Designing a minibinder against a SnoaL-like polyketide cyclase

The target is a SnoaL-like polyketide cyclase from Thiodiazotropha.

Target sequence: MQTPSEIVREWFDRVWNNGEAEFIDVGLAECCELTGLTPQPIQSPSDFHQFHQMMNNLFEDIHVEIDHIMESGESCSGVVTVTGTHRQSGRAIQFQSSFFGRIEEGKICHAINLTDYLSVLVQIGALPADAVEKGLAGESAL

Starting binder: GDDDRRRRRRALLRFLYNFQRRQFEEMYREFLESLRENGDEDDEDEFEELFEEFARAYFRRYIIAIENA

Structure prediction before any mutation:
Amino acid sequence: MQTPSEIVREWFDRVWNNGEAEFIDVGLAECCELTGLTPQPIQSPSDFHQFHQMMNNLFEDIHVEIDHIMESGESCSGVVTVTGTHRQSGRAIQFQSSFFGRIEEGKICHAINLTDYLSVLVQIGALPADAVEKGLAGESAL
Amino acid sequence: GDDDRRRRRRALLRFLYNFQRRQFEEMYREFLESLRENGDEDDEDEFEELFEEFARAYFRRYIIAIENA
Repeated sequence: MQTPSEIVREWFDRVWNNGEAEFIDVGLAECCELTGLTPQPIQSPSDFHQFHQMMNNLFEDIHVEIDHIMESGESCSGVVTVTGTHRQSGRAIQFQSSFFGRIEEGKICHAINLTDYLSVLVQIGALPADAVEKGLAGESAL
Repeated sequence: GDDDRRRRRRALLRFLYNFQRRQFEEMYREFLESLRENGDEDDEDEFEELFEEFARAYFRRYIIAIENA
């Protein structure tokens, strides 16, 4: 039996570091709730496939390194460093992020993420005022 | 003009700050509750130190951006 932290390590490794999109169906519960990655919660493997595809269309060589992870019962929380290369600009990105995850029956069923989109927008050369305003307008439209 | 644009930019950054702050607080509460419920109270100090230090560094960038907007 895998521990919650072993499950989360495998998730980051298979899904992001090795780009194994098919592992999304293995690692996520059919009915899940992941917040903090997109404006609306991700509620299924299908929703996550769309997010995963979007991120890989935007960035090359996405890599997630776990800087620290703690586990309690069926839950874990941690800090990660995310790196990648923005395809359109060729610029490297690097930022820290944090998460909470809960495991049920060997699958991630609930997660809360703090995703540093401000750092990403600055690093890829999007100018502060226009990029922020356009991003917020798109997120607030729903 | 320029003053209106700066004011709107600061307002948007404050909105992002508050949204991210609420998300962090929910995440922090969920795991702290897990530590307490599972008898892992000895790990609370490590969790608090790690995540409060992370949050201070993380949210400092928003504060600086607001001040410089």

Every structure and binding outcome here is a prediction, with no measurement behind it.

1. The starting binder is the first parent sequence, and it takes two swaps, F31→E and E46→R. Binder F31 lies across a target patch including M70, S77 and F100, and E46 also touches M70. Computed binding falls sharply, and both swaps are dropped. The design cannot be placed reliably, so its contacts are unknown. Putting a charge where an aromatic ring packs is a plausible cause, but this design cannot separate the swaps.

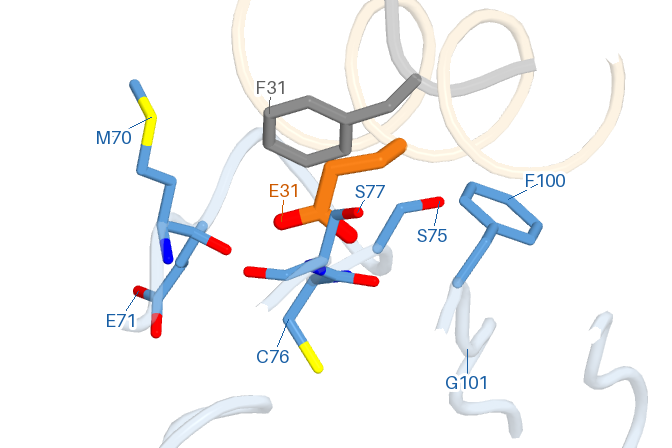
F31→E overlaid on the parent's pose near target M70, S77 and F100, with the old side chain gray, the new one orange and target residues blue. Dashes in these pictures mark polar contacts in a single prediction; the text follows the consensus of the predictions, so the two can differ.

2. E26→Q removes the charge from a first-helix residue resting against target I112. The calculation disfavors it, so E26 stays. Glutamine still touches I112, but binder Q23 loses that residue and binder S34 trades its hydrogen bond with target S75 for bonds with S72. The cost may be indirect.

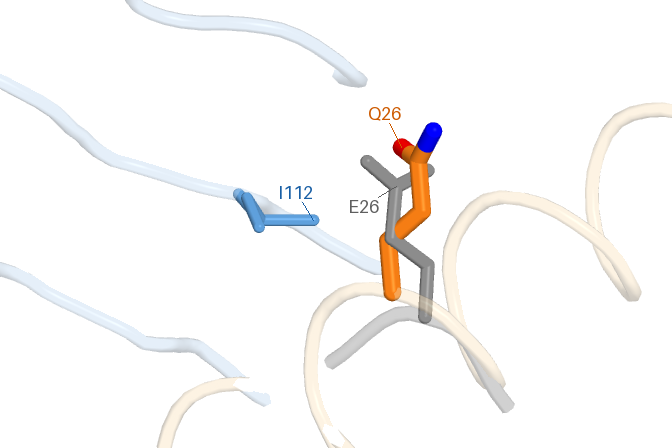
E26→Q beside target I112.

3. This design pairs L12→F with F47→A. Binder L12 touches target V132, E133 and L136, while F47, on the second helix, touches target M70. The modelled interaction gets weaker, and neither swap is kept. F12 now meets target L121 instead, and A47 still reaches M70. Either a shifted first helix or thinner cover over the methionine could be responsible.

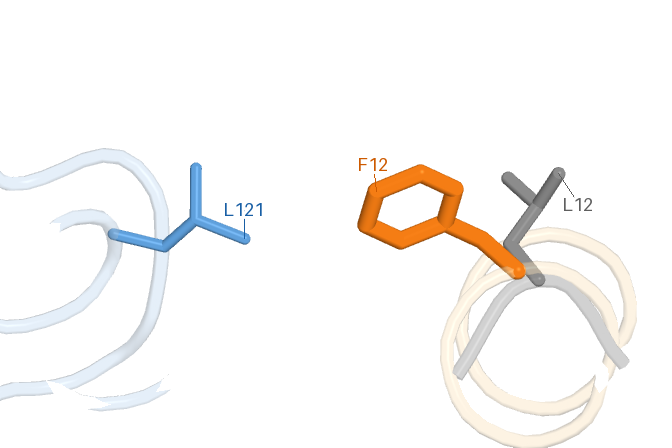
L12→F near target L121, with the old binder overlaid on the new pose.

4. M27→I changes a first-helix residue lying on the target's strands at S98, F99, F100 and I112. Computed binding goes up, and I27 enters the parent sequence. Isoleucine gives up target S98 and adds N113 and L114, while binder F51 picks up S98. A stiffer, branched hydrophobic side chain probably fits this surface better than flexible methionine.

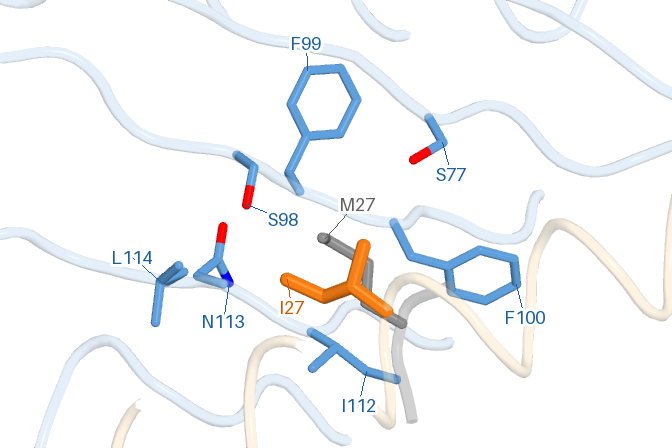
M27→I among target S98, F99, F100, I112, N113 and L114.

5. Next come S34→I and F54→L. Binder S34 hydrogen-bonds to target S72 and S75, and F54 covers target V79, Q96, S97, S98 and L114. The pair is strongly disfavored by the calculation and is discarded. I34 rests against target S72 and F100, but L54 only grazes S98. Leucine seems unable to span the strands as the ring does, although the serine's loss could also matter.

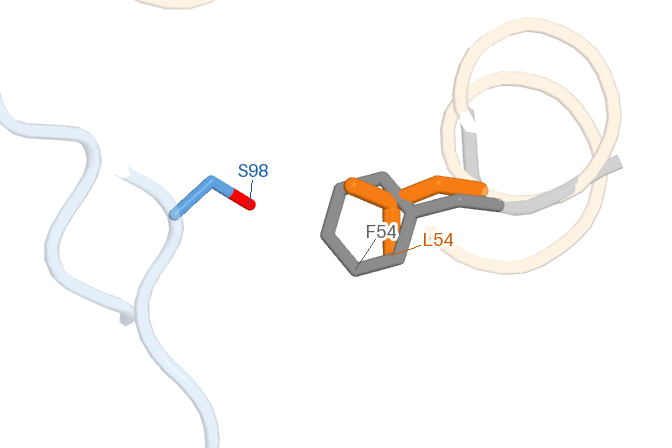
F54→L near target S98, with the old binder overlaid on the new pose.

6. F19→W is combined with Y58→H. Binder F19 has no lasting contact, whereas Y58 touches target L114 and D116 and hydrogen-bonds to the T115 backbone. The modelled interaction gets stronger, and both swaps are carried forward. W19 lies against the target loop from G36 to P39 and against Y117. H58 keeps the tyrosine's packing partners without its hydrogen bond. The surface covered by the larger indole is the likelier explanation, but neither swap is tested alone.

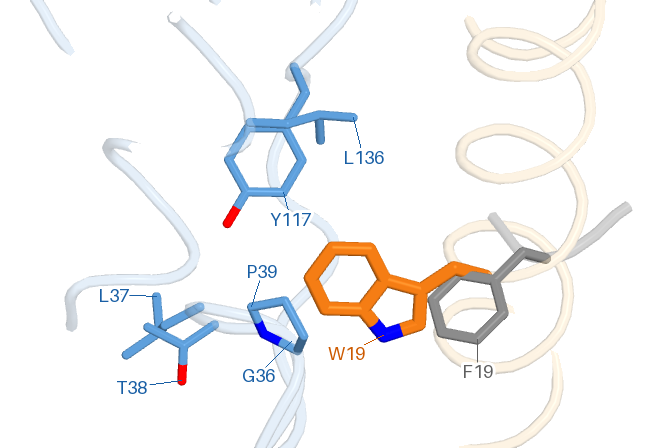
F19→W beside target G36, L37, T38, P39 and Y117.

7. Two arginines arrive with E26→R and N38→R. Binder E26 touches target I112, and N38 hydrogen-bonds to target S72. Computed binding goes down, leaving the parent sequence unchanged. R26 keeps I112 and adds a hydrogen bond to target T35. R38 touches target S72 and G73 without a hydrogen bond, and binder D40 also loses its bond to S72. Disturbing this polar cluster may account for the decline.

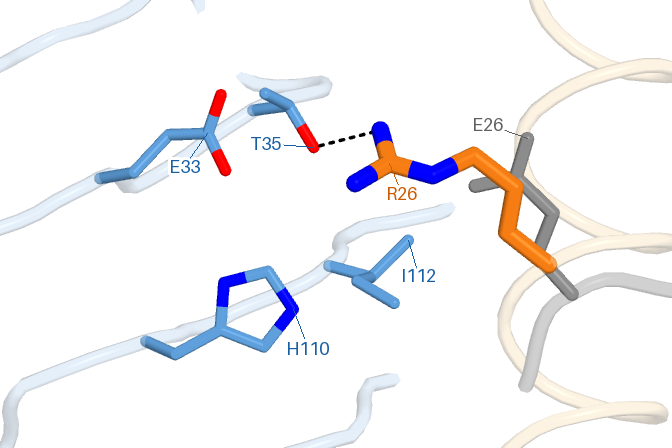
E26→R near target E33, T35, H110 and I112.

8. R9→I replaces an arginine that leans on target L127. Computed binding is about the same, and R9 is retained. I9 only brushes target L127 and A131, while binder L12, L13 and L16 gain contacts nearby, perhaps compensating.

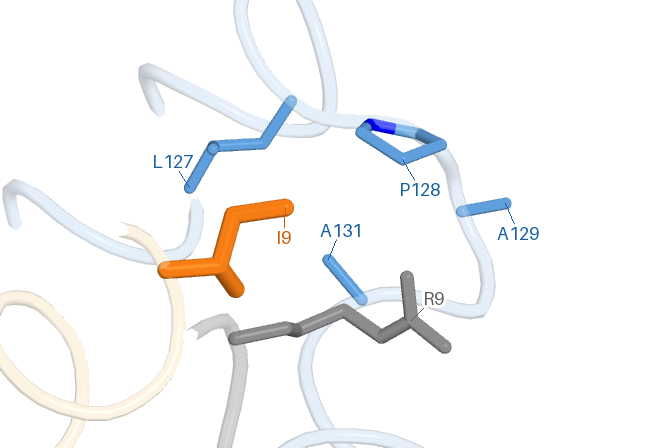
R9→I near target L127, P128 and A131.

9. I27→M restores methionine where isoleucine touches target F99, F100, I112 and N113. The modelled interaction weakens, so I27 stays. Methionine regains target S98 and loses N113. This agrees with design 4 in a different background and supports a preference based on shape.

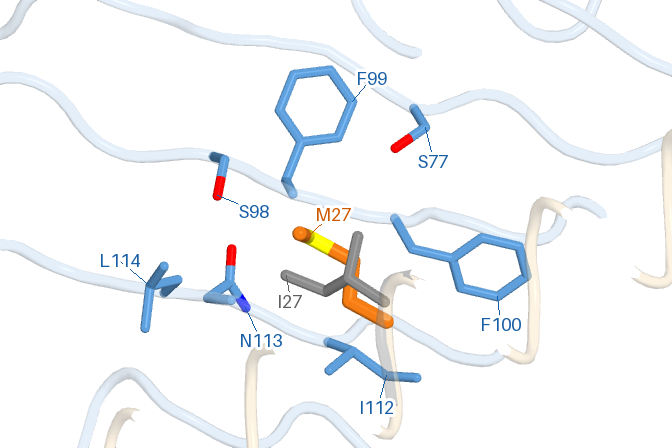
I27→M among target S98, F99, F100, I112 and N113.

10. I27→Y alters the same site, together with Y62→I, where binder Y62 packs against target L118 and hydrogen-bonds to its backbone. This design is disfavored by the calculation and set aside. Y27 hydrogen-bonds to target S77, S98 and the F99 backbone but does not touch N113, and binder Q23 loses its bond to N113. I62 keeps only the packing on L118. The new hydrogen bonds may not repay the cost of burying a bulky polar ring, though I62 could share the blame.

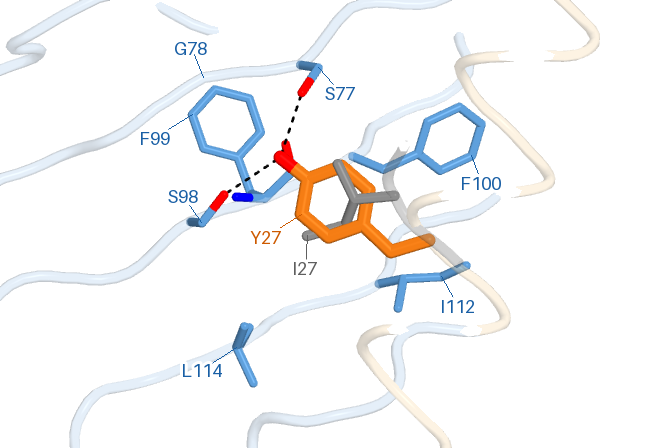
I27→Y among target S77, S98, F99, F100 and I112.

11. S34→I now appears alone, at a serine whose backbone hydrogen-bonds to target S72. The calculation shows little change, and the parent sequence keeps S34. Isoleucine packs against target S72 and F100, apparently an even trade. This points to F54→L as the main problem in design 5, although the parent has changed since.

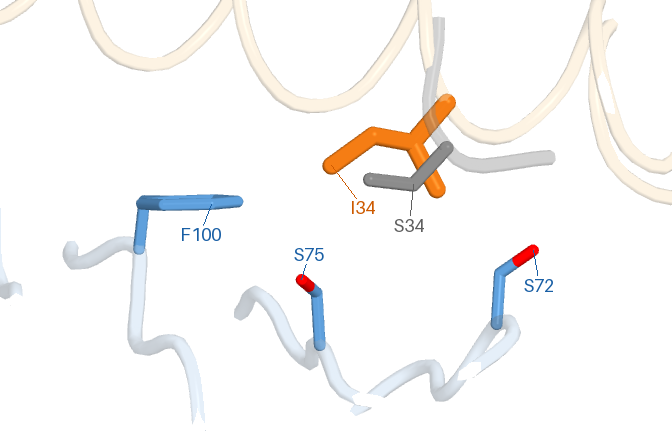
S34→I near target S72, S75 and F100.

12. E26→R is tried by itself, beside target I112. Computed binding holds roughly steady, so the swap is not adopted. Arginine again keeps I112 and hydrogen-bonds to target T35, a bond that may simply replace one with water. N38→R therefore looks responsible for the loss in design 7, alone or in combination.

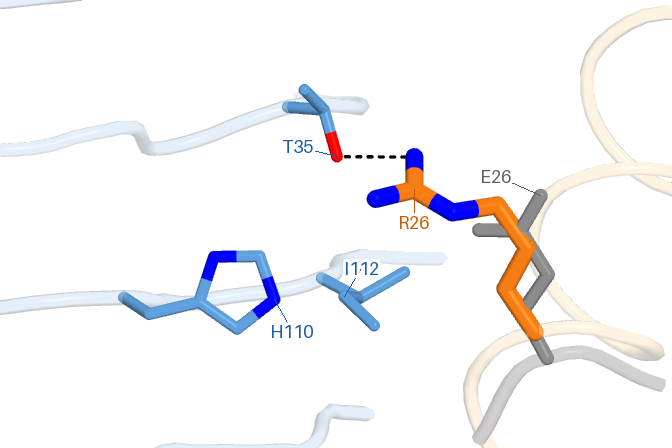
E26→R beside target T35, H110 and I112.

13. Q20→L replaces a glutamine that touches target L114 and hydrogen-bonds to the T115 backbone. The modelled interaction gets weaker, and Q20 remains. Leucine keeps the packing but cannot make the bond, and binder H58 loses contact with L114. A nonpolar group may be a poor neighbor for this stretch of target backbone.

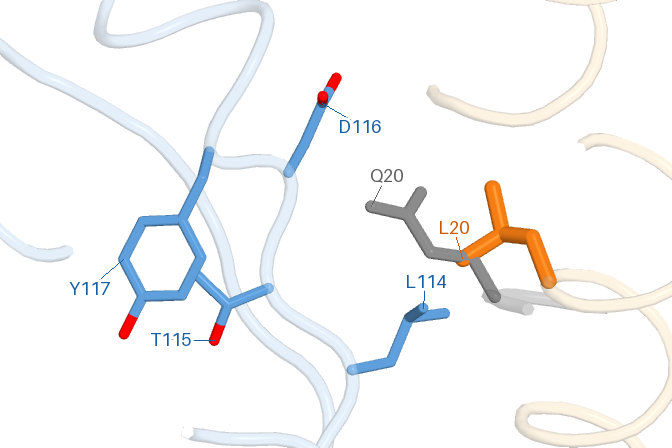
Q20→L near target L114, T115, D116 and Y117.

14. E46→R reverses the charge of a residue that hydrogen-bonds to target H68 and touches M70. Computed binding scarcely moves, and the parent sequence stands. R46 keeps M70 without the H68 bond, which thus seems dispensable. That makes F31→E the probable cause of the large loss in design 1.

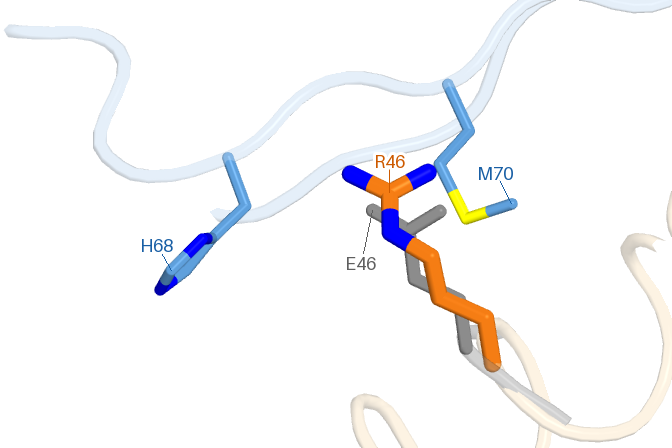
E46→R beside target H68 and M70.

15. F24→Y comes with Y62→L. Binder F24 touches target L114, and Y62 has its packing and hydrogen bond at target L118. The calculation favors this design, and both swaps join the parent sequence. Y24 hardly reaches L114, and L62 keeps only the packing on L118. Elsewhere, binder F15 gains target P39, and binder Q23 shifts from target T35 to I112. These contacts do not clearly explain the gain, and neither swap can be credited alone.

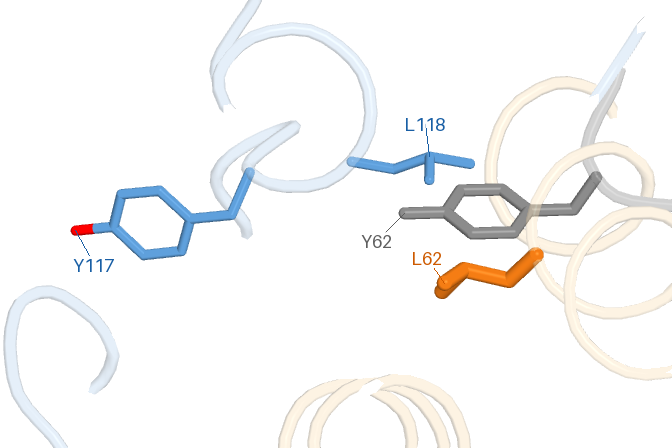
Y62→L beside target Y117 and L118.

16. This design combines R9→I and Q20→E. Binder R9 touches target L127 and P128, while Q20 touches target L114 and bonds to the T115 backbone. The modelled interaction is essentially unchanged, and neither swap is kept. I9 holds L127, and E20 holds L114 without the bond. New hydrogen bonds from binder Q23 to the backbones of target T35 and N113 may compensate.

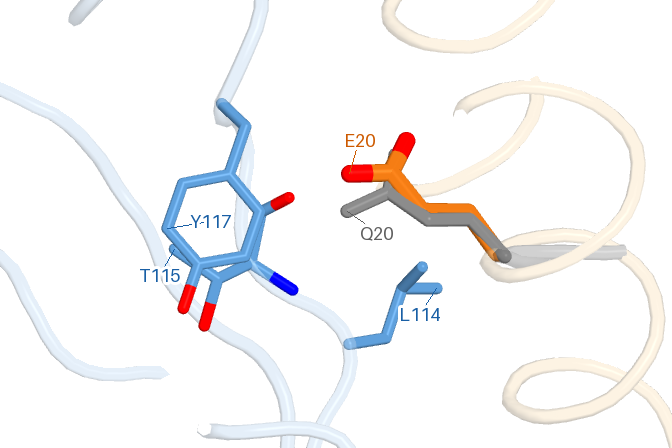
Q20→E near target L114, T115 and Y117.

17. Q20→E, at the same site by target L114 and T115, is paired with R29→N, at a position with no persistent contact. Computed binding stays about level, and the parent sequence is retained. N29 makes no lasting contact either, and E20 again lacks the T115 bond. Since glutamate is tolerated twice where leucine is not, polarity at position 20 may matter more than that particular bond.

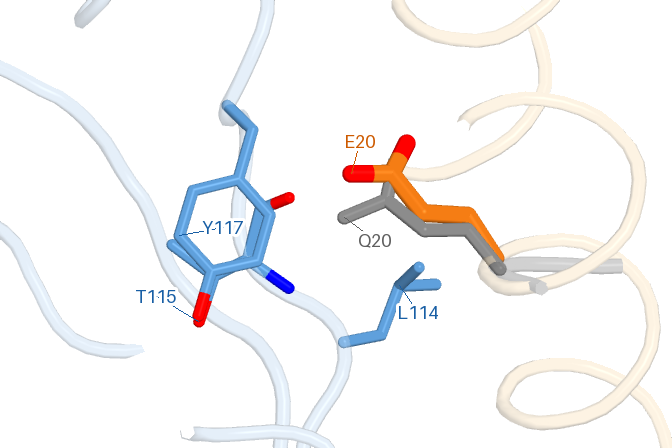
Q20→E alongside target L114, T115 and Y117.

The best overall is design 15, which carries F19→W, F24→Y, M27→I, Y58→H and Y62→L. Its computed binding is far above that of the starting binder, and its interface is predicted with confidence.

Final binder: GDDDRRRRRRALLRFLYNWQRRQYEEIYREFLESLRENGDEDDEDEFEELFEEFARAHFRRLIIAIENA

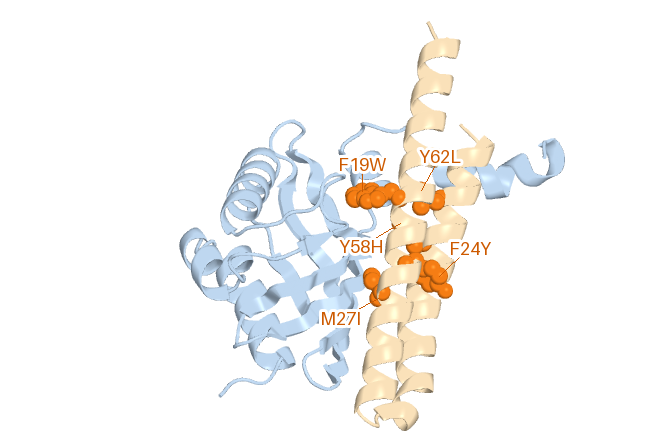
The final complex, with the target pale blue, the binder pale orange and the side chains that differ from the start as orange spheres.

The predictions favor a binder that covers this target's strands with well-fitted hydrophobic side chains. Binder F31 lies over target M70, S77 and F100, and binder F54 over target Q96 to S98 and L114. Both appear to need their rings, judging from paired swaps. Binder position 27 gives the most direct evidence, preferring isoleucine to methionine against target F99, F100, I112 and N113.

Around that core, the calculation favors binder W19 on the target's G36 to P39 loop together with H58 by target D116, and binder Y24 together with L62 on target L118. Each is supported only as a pair. Binder position 20 does best with a polar side chain, and position 26 accepts glutamate or arginine better than glutamine. Positions 9, 34 and 46 tolerate the single swaps tried.

The predictions argue against a charge at binder position 31, a smaller side chain at 54 and leucine at 20, and more tentatively against tyrosine at 27 and arginine at 38. An added hydrogen bond is not enough by itself to raise computed binding.